Mutating a minibinder against ketosteroid isomerase

The target was ketosteroid isomerase from Bacteroidota.

Target sequence: MNAEQQLITTFYANFQQGNWRGMLDCYHEEVFFYDPVFGNLEGSKVRAMWEMLLSNAKGMTLDFSNVSGGDGYGSCEWTATYTFPPTGRKVINKGQAYFFIGEGKIAEHHDDFNLWRWSTQALGLQGLLFGWTSTLRNGIRNKARRNLDKFIAAKTTSL

Starting binder sequence: QEEKKRKKRRELEKVLEELEEEYEKFKEAAARRGSGDSEEDREEDELYKLAIELLKEEIKSLQ

Co-folded model of the target and the binder:
């Protein structure tokens, strides 16, 4: 395994153990992140997102495979299995991750997965019937970002 | 009661029309890619078919 592959493997090994702090140690301080649910996040918001997700996840498991890396780039395939708390529905979300790595840290992390398929699993019939629409997709993103903002605010207030 | 049912039916018919248009665009794009057997395209195609079928059944139930 080369250095990029080792970093990606370490990142996901920490994910599997529920160790969000270990995941964050793999990131550059000003990391850029994207996924279909949250959209673009940067720096401290990315770190808060992982803390929130792993702190609130019950029964979440992650599998990853086909780790590739070289010349500051990396990629892999992943499968996350969990219960979506707002609906109690089981999700098996499959996707691909792409990384840009500089100075031994992940500087950019892009997750790609089918949001319609995700919404069908997470939301059921409503997700199936409307998950292809921008209206539902934007609604999902707005709610996810509001939940993150609430999480950040709660940690700040408790200081 | 019958007015709510007719309004709901008309709303779903509009959604179905839009969904069928999106499905045609998807099929055209998939044909241009030459990737009709890709797992991603098959999964998306299955989602379209299921959503269209269920909308038609719901609309039928309101007639």
């Amino acid at each position: 395994m080369n250095a990029e592959q080792q970093l990606i493997t370490t990142f996901y090994a920490n994910f599997q153990q529920g160790n969000w702090r270990g995941m964050l140690d793999c990131y550059h301080e000003e990391v850029f992140f994207y996924d279909p649910v949250f959209g673009n996040l940067e720096g401290s918001k990315v770190r808060a997102m992982w803390e929130m997700l792993l702190s609130n996840a019950k029964g979440m498991t992650l599998d990853f495979s086909n780790v590739s890396g070289g010349d500051g780039y990396g990629s892999c395939e992943w499968t996350a299995t969990y219960t979506f708390p707002p609906t109690g529905r089981k999700v098996i979300n499959k996707g691909q991750a792409y990384f840009f790595i500089g100075e031994g840290k992940i500087a950019e992390h892009h997750d790609d997965f089918n949001l319609w398929r995700w919404s069908t699993q997470a939301l059921g019939l409503q997700g199936l019937l409307f998950g292809w629409t921008s209206t539902l997709r934007n609604g999902i993103r707005n709610k996810a970002r509001r939940n993150l903002d609430k999480f950040i605010a709660a940690k700040t207030t408790s200081l | 009661q019958e007015e709510k049912k007719r309004k709901k039916r008309r709303e779903l018919e509009k959604v179905l029309e839009e969904l069928e248009e999106e499905y045609e665009k998807f099929k055209e794009a998939a044909a241009r890619r030459g990737s009709g057997d890709s797992e991603e395209d098959r999964e998306e195609d299955e989602l379209y078919k299921l959503a269209i079928e269920l909308l038609k059944e719901e609309i039928k139930s309101l007639q």

All structures, and all judgements of whether a mutation strengthened, weakened or preserved binding, were computed rather than measured.

Mutant Y48L was classified as affinity-reducing in the prediction, relative to the starting design. It replaced an aromatic ring on the binder's second helix with a smaller aliphatic side chain. Neither version could be placed reliably on the target, so no contact explained the decline.

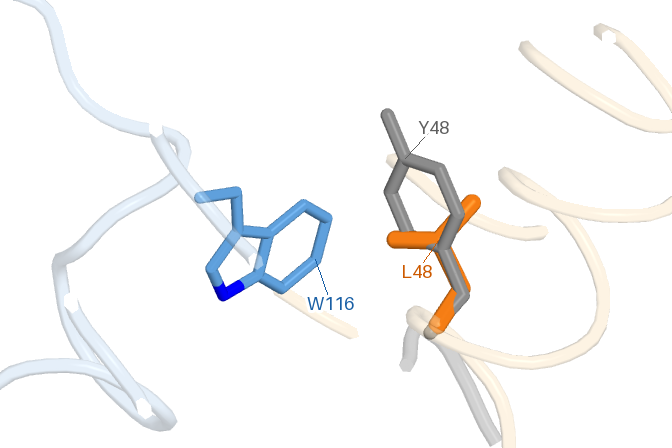
Y48L and target residue W116, with the old side chain in gray, the new one in orange and the target in blue. Each close-up shows one of several predicted models, with close polar atoms joined by dashes; only those that persist from model to model count as bonds in the text.

L47F appeared detrimental to predicted binding. This second-helix position stayed hydrophobic but gained a bulkier, more rigid side chain. With the binding mode uncertain before and after, the cause remained open.

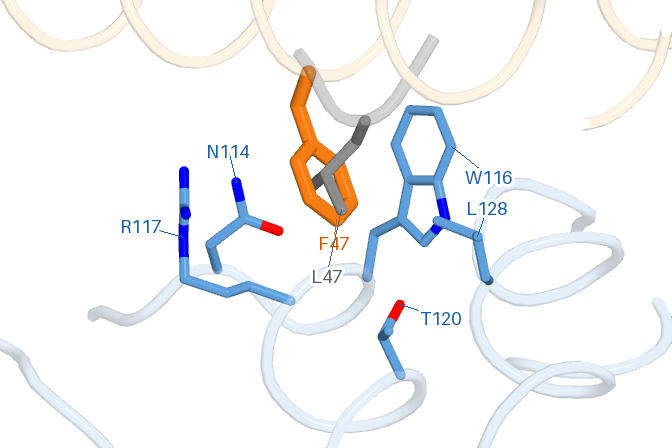
L47F with target residues N114, W116, R117, T120 and L128.

Once the binder acquired L19K, the complex was expected to be less stable. A charge replaced a hydrophobic side chain on the first helix. That can disturb the packing between helices, but there was no dependable model of the interface to point to a cause.

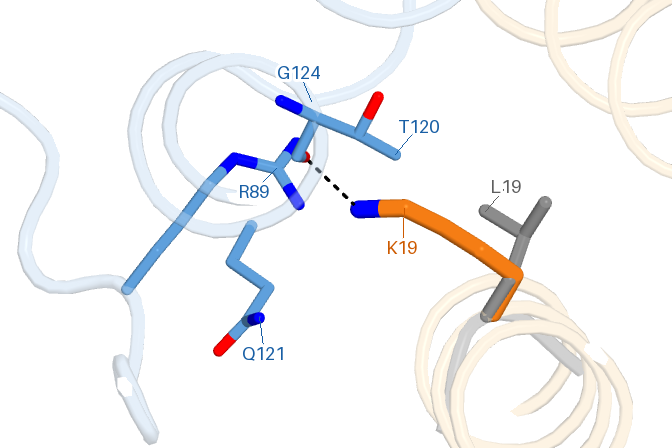
L19K with target residues R89, T120, Q121 and G124, the old binder laid onto the new pose.

Under the Y48V/A51Y variant, interaction with the target was predicted to be disfavoured. The pair in effect moved a tyrosine one turn along the second helix and left a small, branched valine behind. Docking remained uncertain, and neither mutation could be blamed individually.

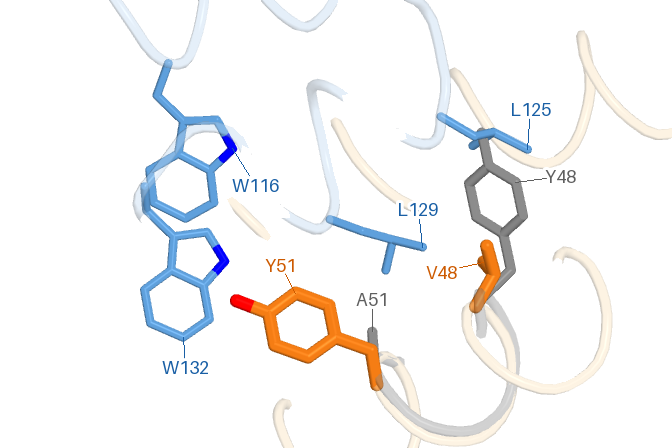
Y48V/A51Y with target residues W116, L125, L129 and W132, the old binder laid onto the new pose.

The prediction classed mutant V15I/E22M as roughly affinity-neutral. Both mutations made the first helix more hydrophobic, yet the binder still found no well-defined place on the target. The starting design remained the running best.

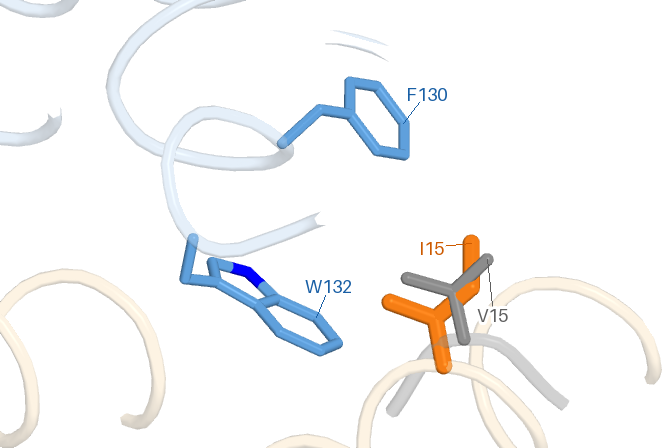
V15I with target residues F130 and W132.

E43R appeared harmful to modelled binding. It reversed a charge on the second helix from negative to positive. Neither version gave trustworthy contacts to account for the result.

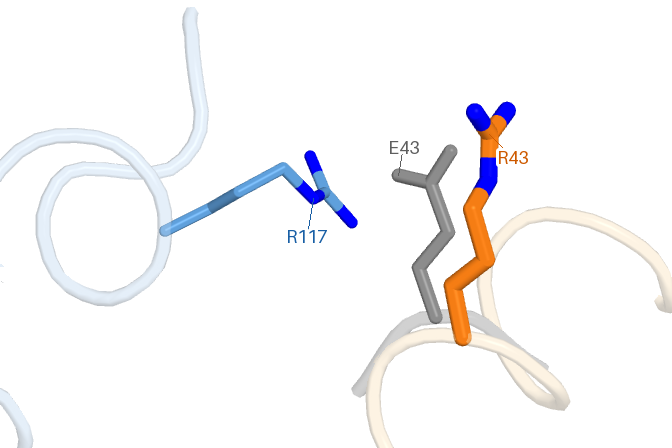
E43R with target residue R117.

With E44N/Y48F in the binder, the complex was predicted to be far more stable. A well-defined binding mode emerged, in which the binder's N44 hydrogen-bonded to the target's N114, and both N44 and F48 rested against the target's W116. A neutral amide can donate as well as accept hydrogen bonds, and a phenyl ring can lie against tryptophan with no hydroxyl to bury. Either could have helped, since the mutations came together. This mutant became the running best.

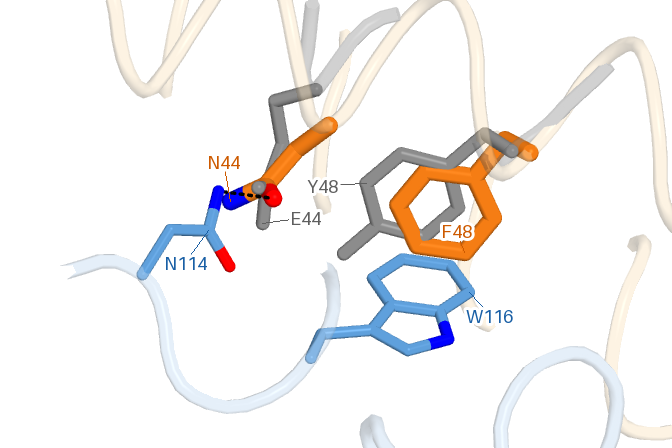
E44N/Y48F with target residues N114 and W116.

Under E43D, interaction was expected to be less favourable than in the running best. The binder's E43 had hydrogen-bonded to the target's N114 and lain along its R117, whereas D43 only grazed them. The neighbouring binder residue N44 also lost contact with the target's W116. Aspartate kept the charge but was one methylene shorter, which suggested that reach mattered here.

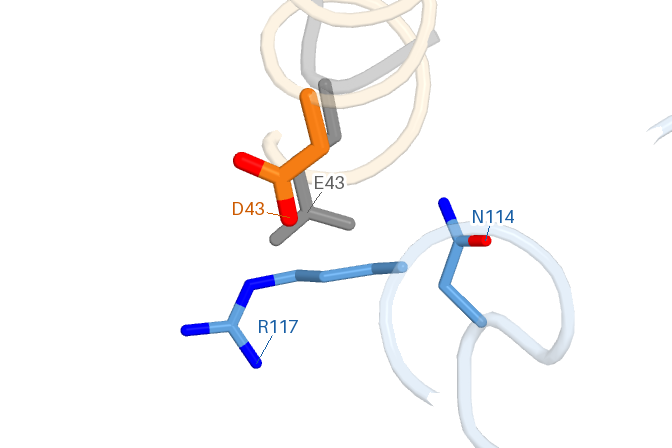
E43D with target residues N114 and R117.

Mutant E22N/F48L was computed to be strongly affinity-reducing. In the running best, the binder's E22 lay against the target's W132 and its F48 against the target's W116. With a smaller side chain at both positions, the binder could no longer be docked with confidence. This mutant alone could not show which mutation was responsible.

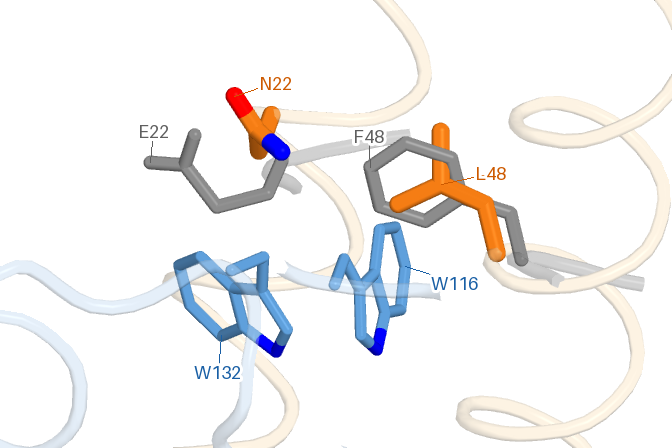
E22N/F48L with target residues W116 and W132.

E58L appeared beneficial to predicted binding. The binder's E58, near the end of the second helix, had made no consistent contact, while L58 lightly brushed the target's L129. The contact was small, so part of the gain may have come from removing a charge beside a hydrophobic surface. The binder's N44 lost its contact with the target's W116, evidently a tolerable loss. E58L was carried into the running best.

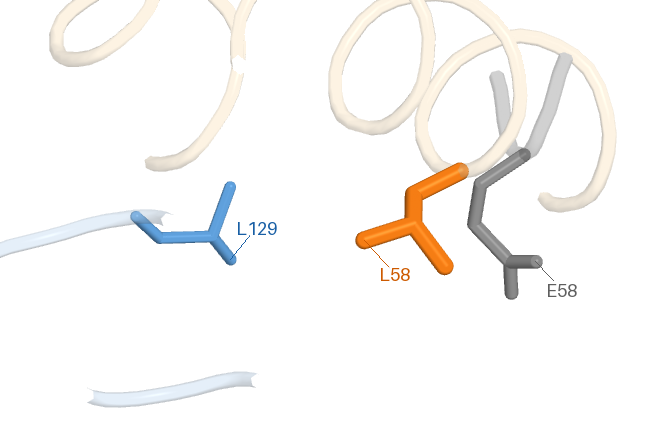
E58L with target residue L129.

When the binder acquired F48L alone, the modelled complex was far less stable. The binder's ring had rested on the target's W116, and without it the binding mode became uncertain. Leucine is also hydrophobic, so the position probably needed the broad, flat face of an aromatic ring. This mutation could by itself have accounted for the decline with E22N/F48L.

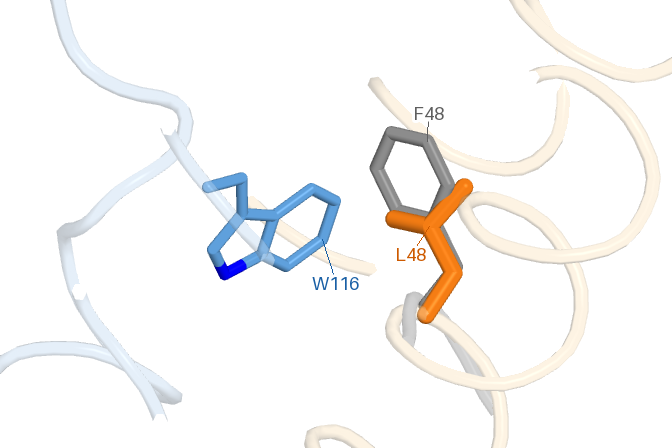
F48L with target residue W116.

Under the F48I/L50Y variant, interaction was predicted to be heavily disfavoured. The binder's F48 and L50 had contacted the target's W116 and L128 respectively, and the mutant had no reliable placement. Losing the ring at position 48 was a plausible cause, which left the effect of tyrosine at position 50 unknown.

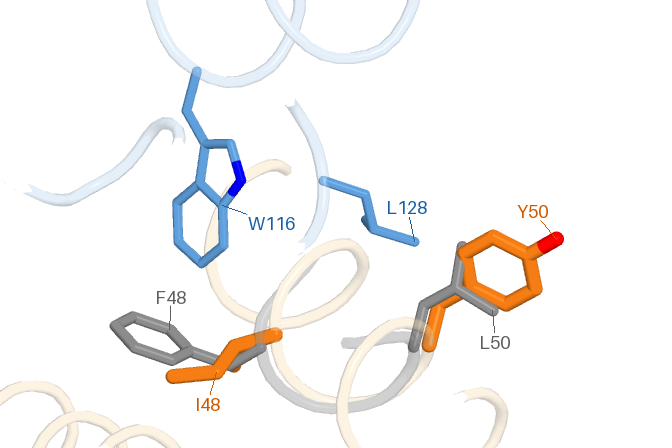
F48I/L50Y with target residues W116 and L128.

Mutant E18I/N44Y was classified as sharply affinity-reducing in the prediction. The binder's E18 had only skimmed the target's W132, while its N44 had hydrogen-bonded to the target's N114. The mutant lost the defined binding mode. Replacing a compact hydrogen-bonding amide with a large ring may have been the cost, although E18I could also have contributed.

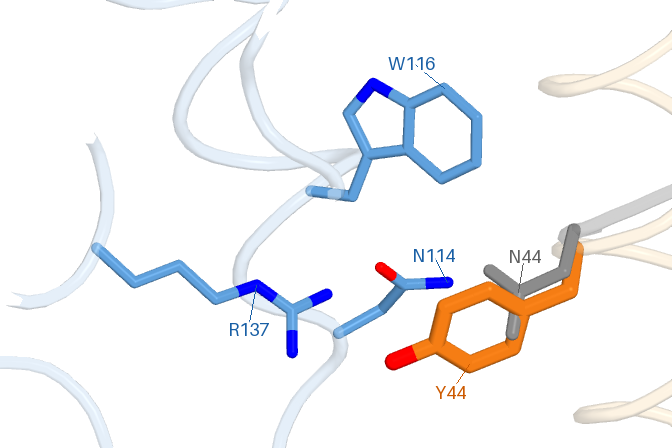
N44Y with target residues N114, W116 and R137.

A51F/L54M appeared highly detrimental to computed binding. The binder's A51 had sat against the target's L128, and its L54 against the target's L125 and L129. Afterwards, docking was unreliable. An alanine that already touches its partner may leave no room for a ring, and flexible methionine may fit less snugly than leucine, but these possibilities were not separated.

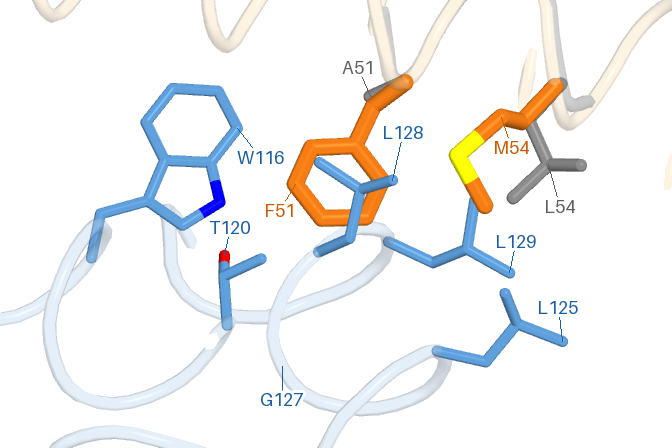
A51F/L54M with target residues W116, T120, L125, G127, L128 and L129, the variant laid onto the earlier design's pose.

With E22K in the binder, the complex was expected to be more stable. Like the glutamate before it, K22 lay against the target's W132, and the binder's E18 now settled against that ring too. Lysine offers a long aliphatic stem and a positive charge, both of which suit tryptophan. It may also have steadied E18, one helical turn away. E22K joined the running best.

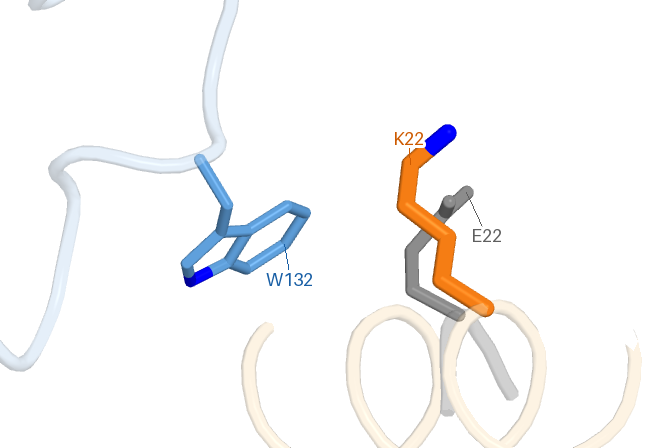
E22K with target residue W132.

Under L55R, interaction with the target was predicted to be strongly disfavoured. The binder's L55 had nestled against the target's L129. R55 kept that contact, hydrogen-bonded to the backbone of L129 and reached the target's F130, while the binder's E18 lost its hold on the target's W132. The added contacts were therefore a poor guide: partly burying a charge among hydrophobic residues probably cost more than they returned.

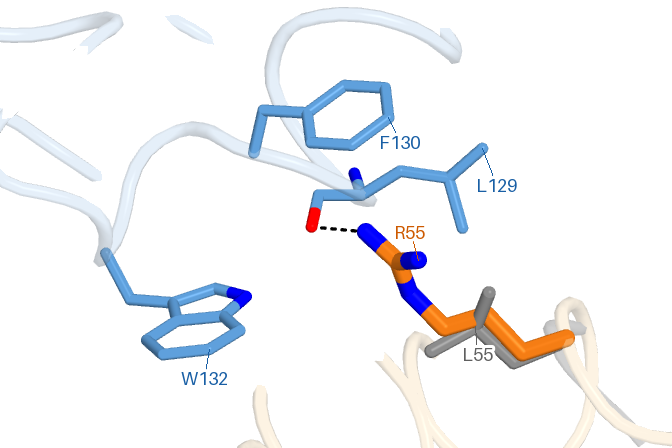
L55R with target residues L129, F130 and W132.

Mutant F48V/A51M was computed to be greatly affinity-reducing. It removed the binder's ring from the target's W116 and put a longer side chain where alanine had met the target's L128. The binding mode again became uncertain. Loss of F48 may have been enough, so this was only weak evidence that position 51 had to stay small.

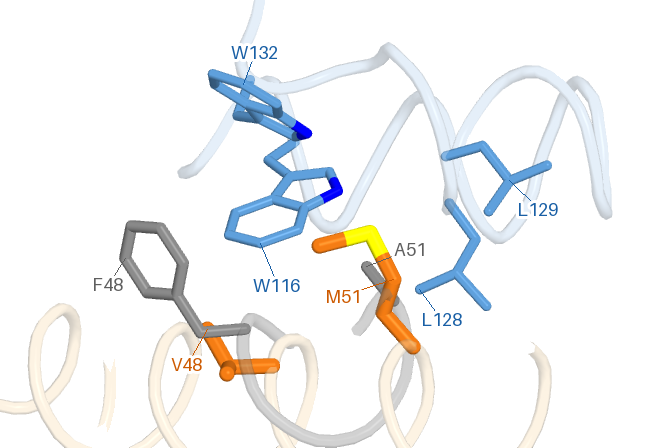
F48V/A51M with target residues W116, L128, L129 and W132.

E11F/L50R appeared beneficial to predicted binding. The binder's E11 had lacked a lasting contact, whereas F11 lay against the target's F130, adding an aromatic pairing on the first helix. The binder's R50 retained the contact that leucine had made with the target's L128, presumably through its aliphatic stem, with the charged tip free to face solvent. The gain could not be divided between the mutations, and both were carried forward.

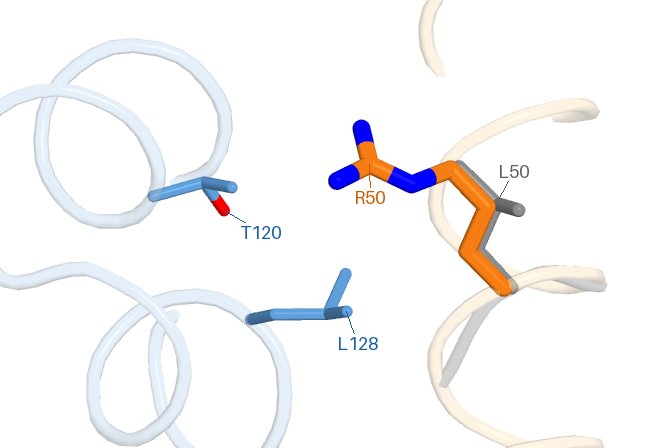
L50R with target residues T120 and L128.

The best design overall was thus E11F/E22K/E44N/Y48F/L50R/E58L. It had a confidently modelled interface and was predicted to bind far better than the starting design.

Final binder sequence: QEEKKRKKRRFLEKVLEELEEKYEKFKEAAARRGSGDSEEDRENDELFKRAIELLKELIKSLQ

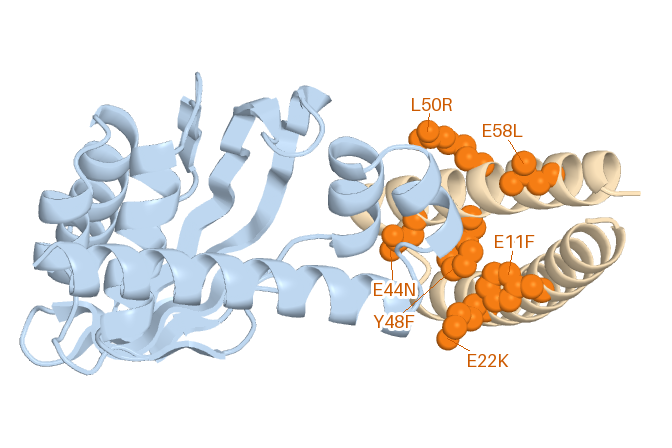
The final complex, with the target in pale blue, the binder in pale orange and the side chains that differ from the start as orange spheres.

For this target, the predictions favoured a mostly hydrophobic interface with a polar edge. The best-supported requirement was phenylalanine at binder position 48, against the target's W116, with the binder's L47 alongside. Further along the second helix, A51 and R50 met the target's L128, while L54, L55 and L58 gathered around the target's L129, with L54 also reaching its L125. On the first helix, F11 and V15 covered the target's F130, and E18, L19 and K22 lay against its W132, where lysine was preferred to glutamate at position 22.

At the polar edge, the models favoured a compact amide at binder position 44, hydrogen-bonded to the target's N114, and a full-length glutamate at position 43. In the final design, E43 formed salt bridges with the target's K94 and R117, and the binder's E39 also paired with K94.

The predictions argued against aliphatic residues at binder position 48, a shortened or positive side chain at 43, arginine at 55 and glutamate at 58. Bulky residues at 44 and 51 were suspect, though tested only alongside other mutations. Lysine at 19 and phenylalanine at 47 were disfavoured too, but only before the binder had a defined binding mode.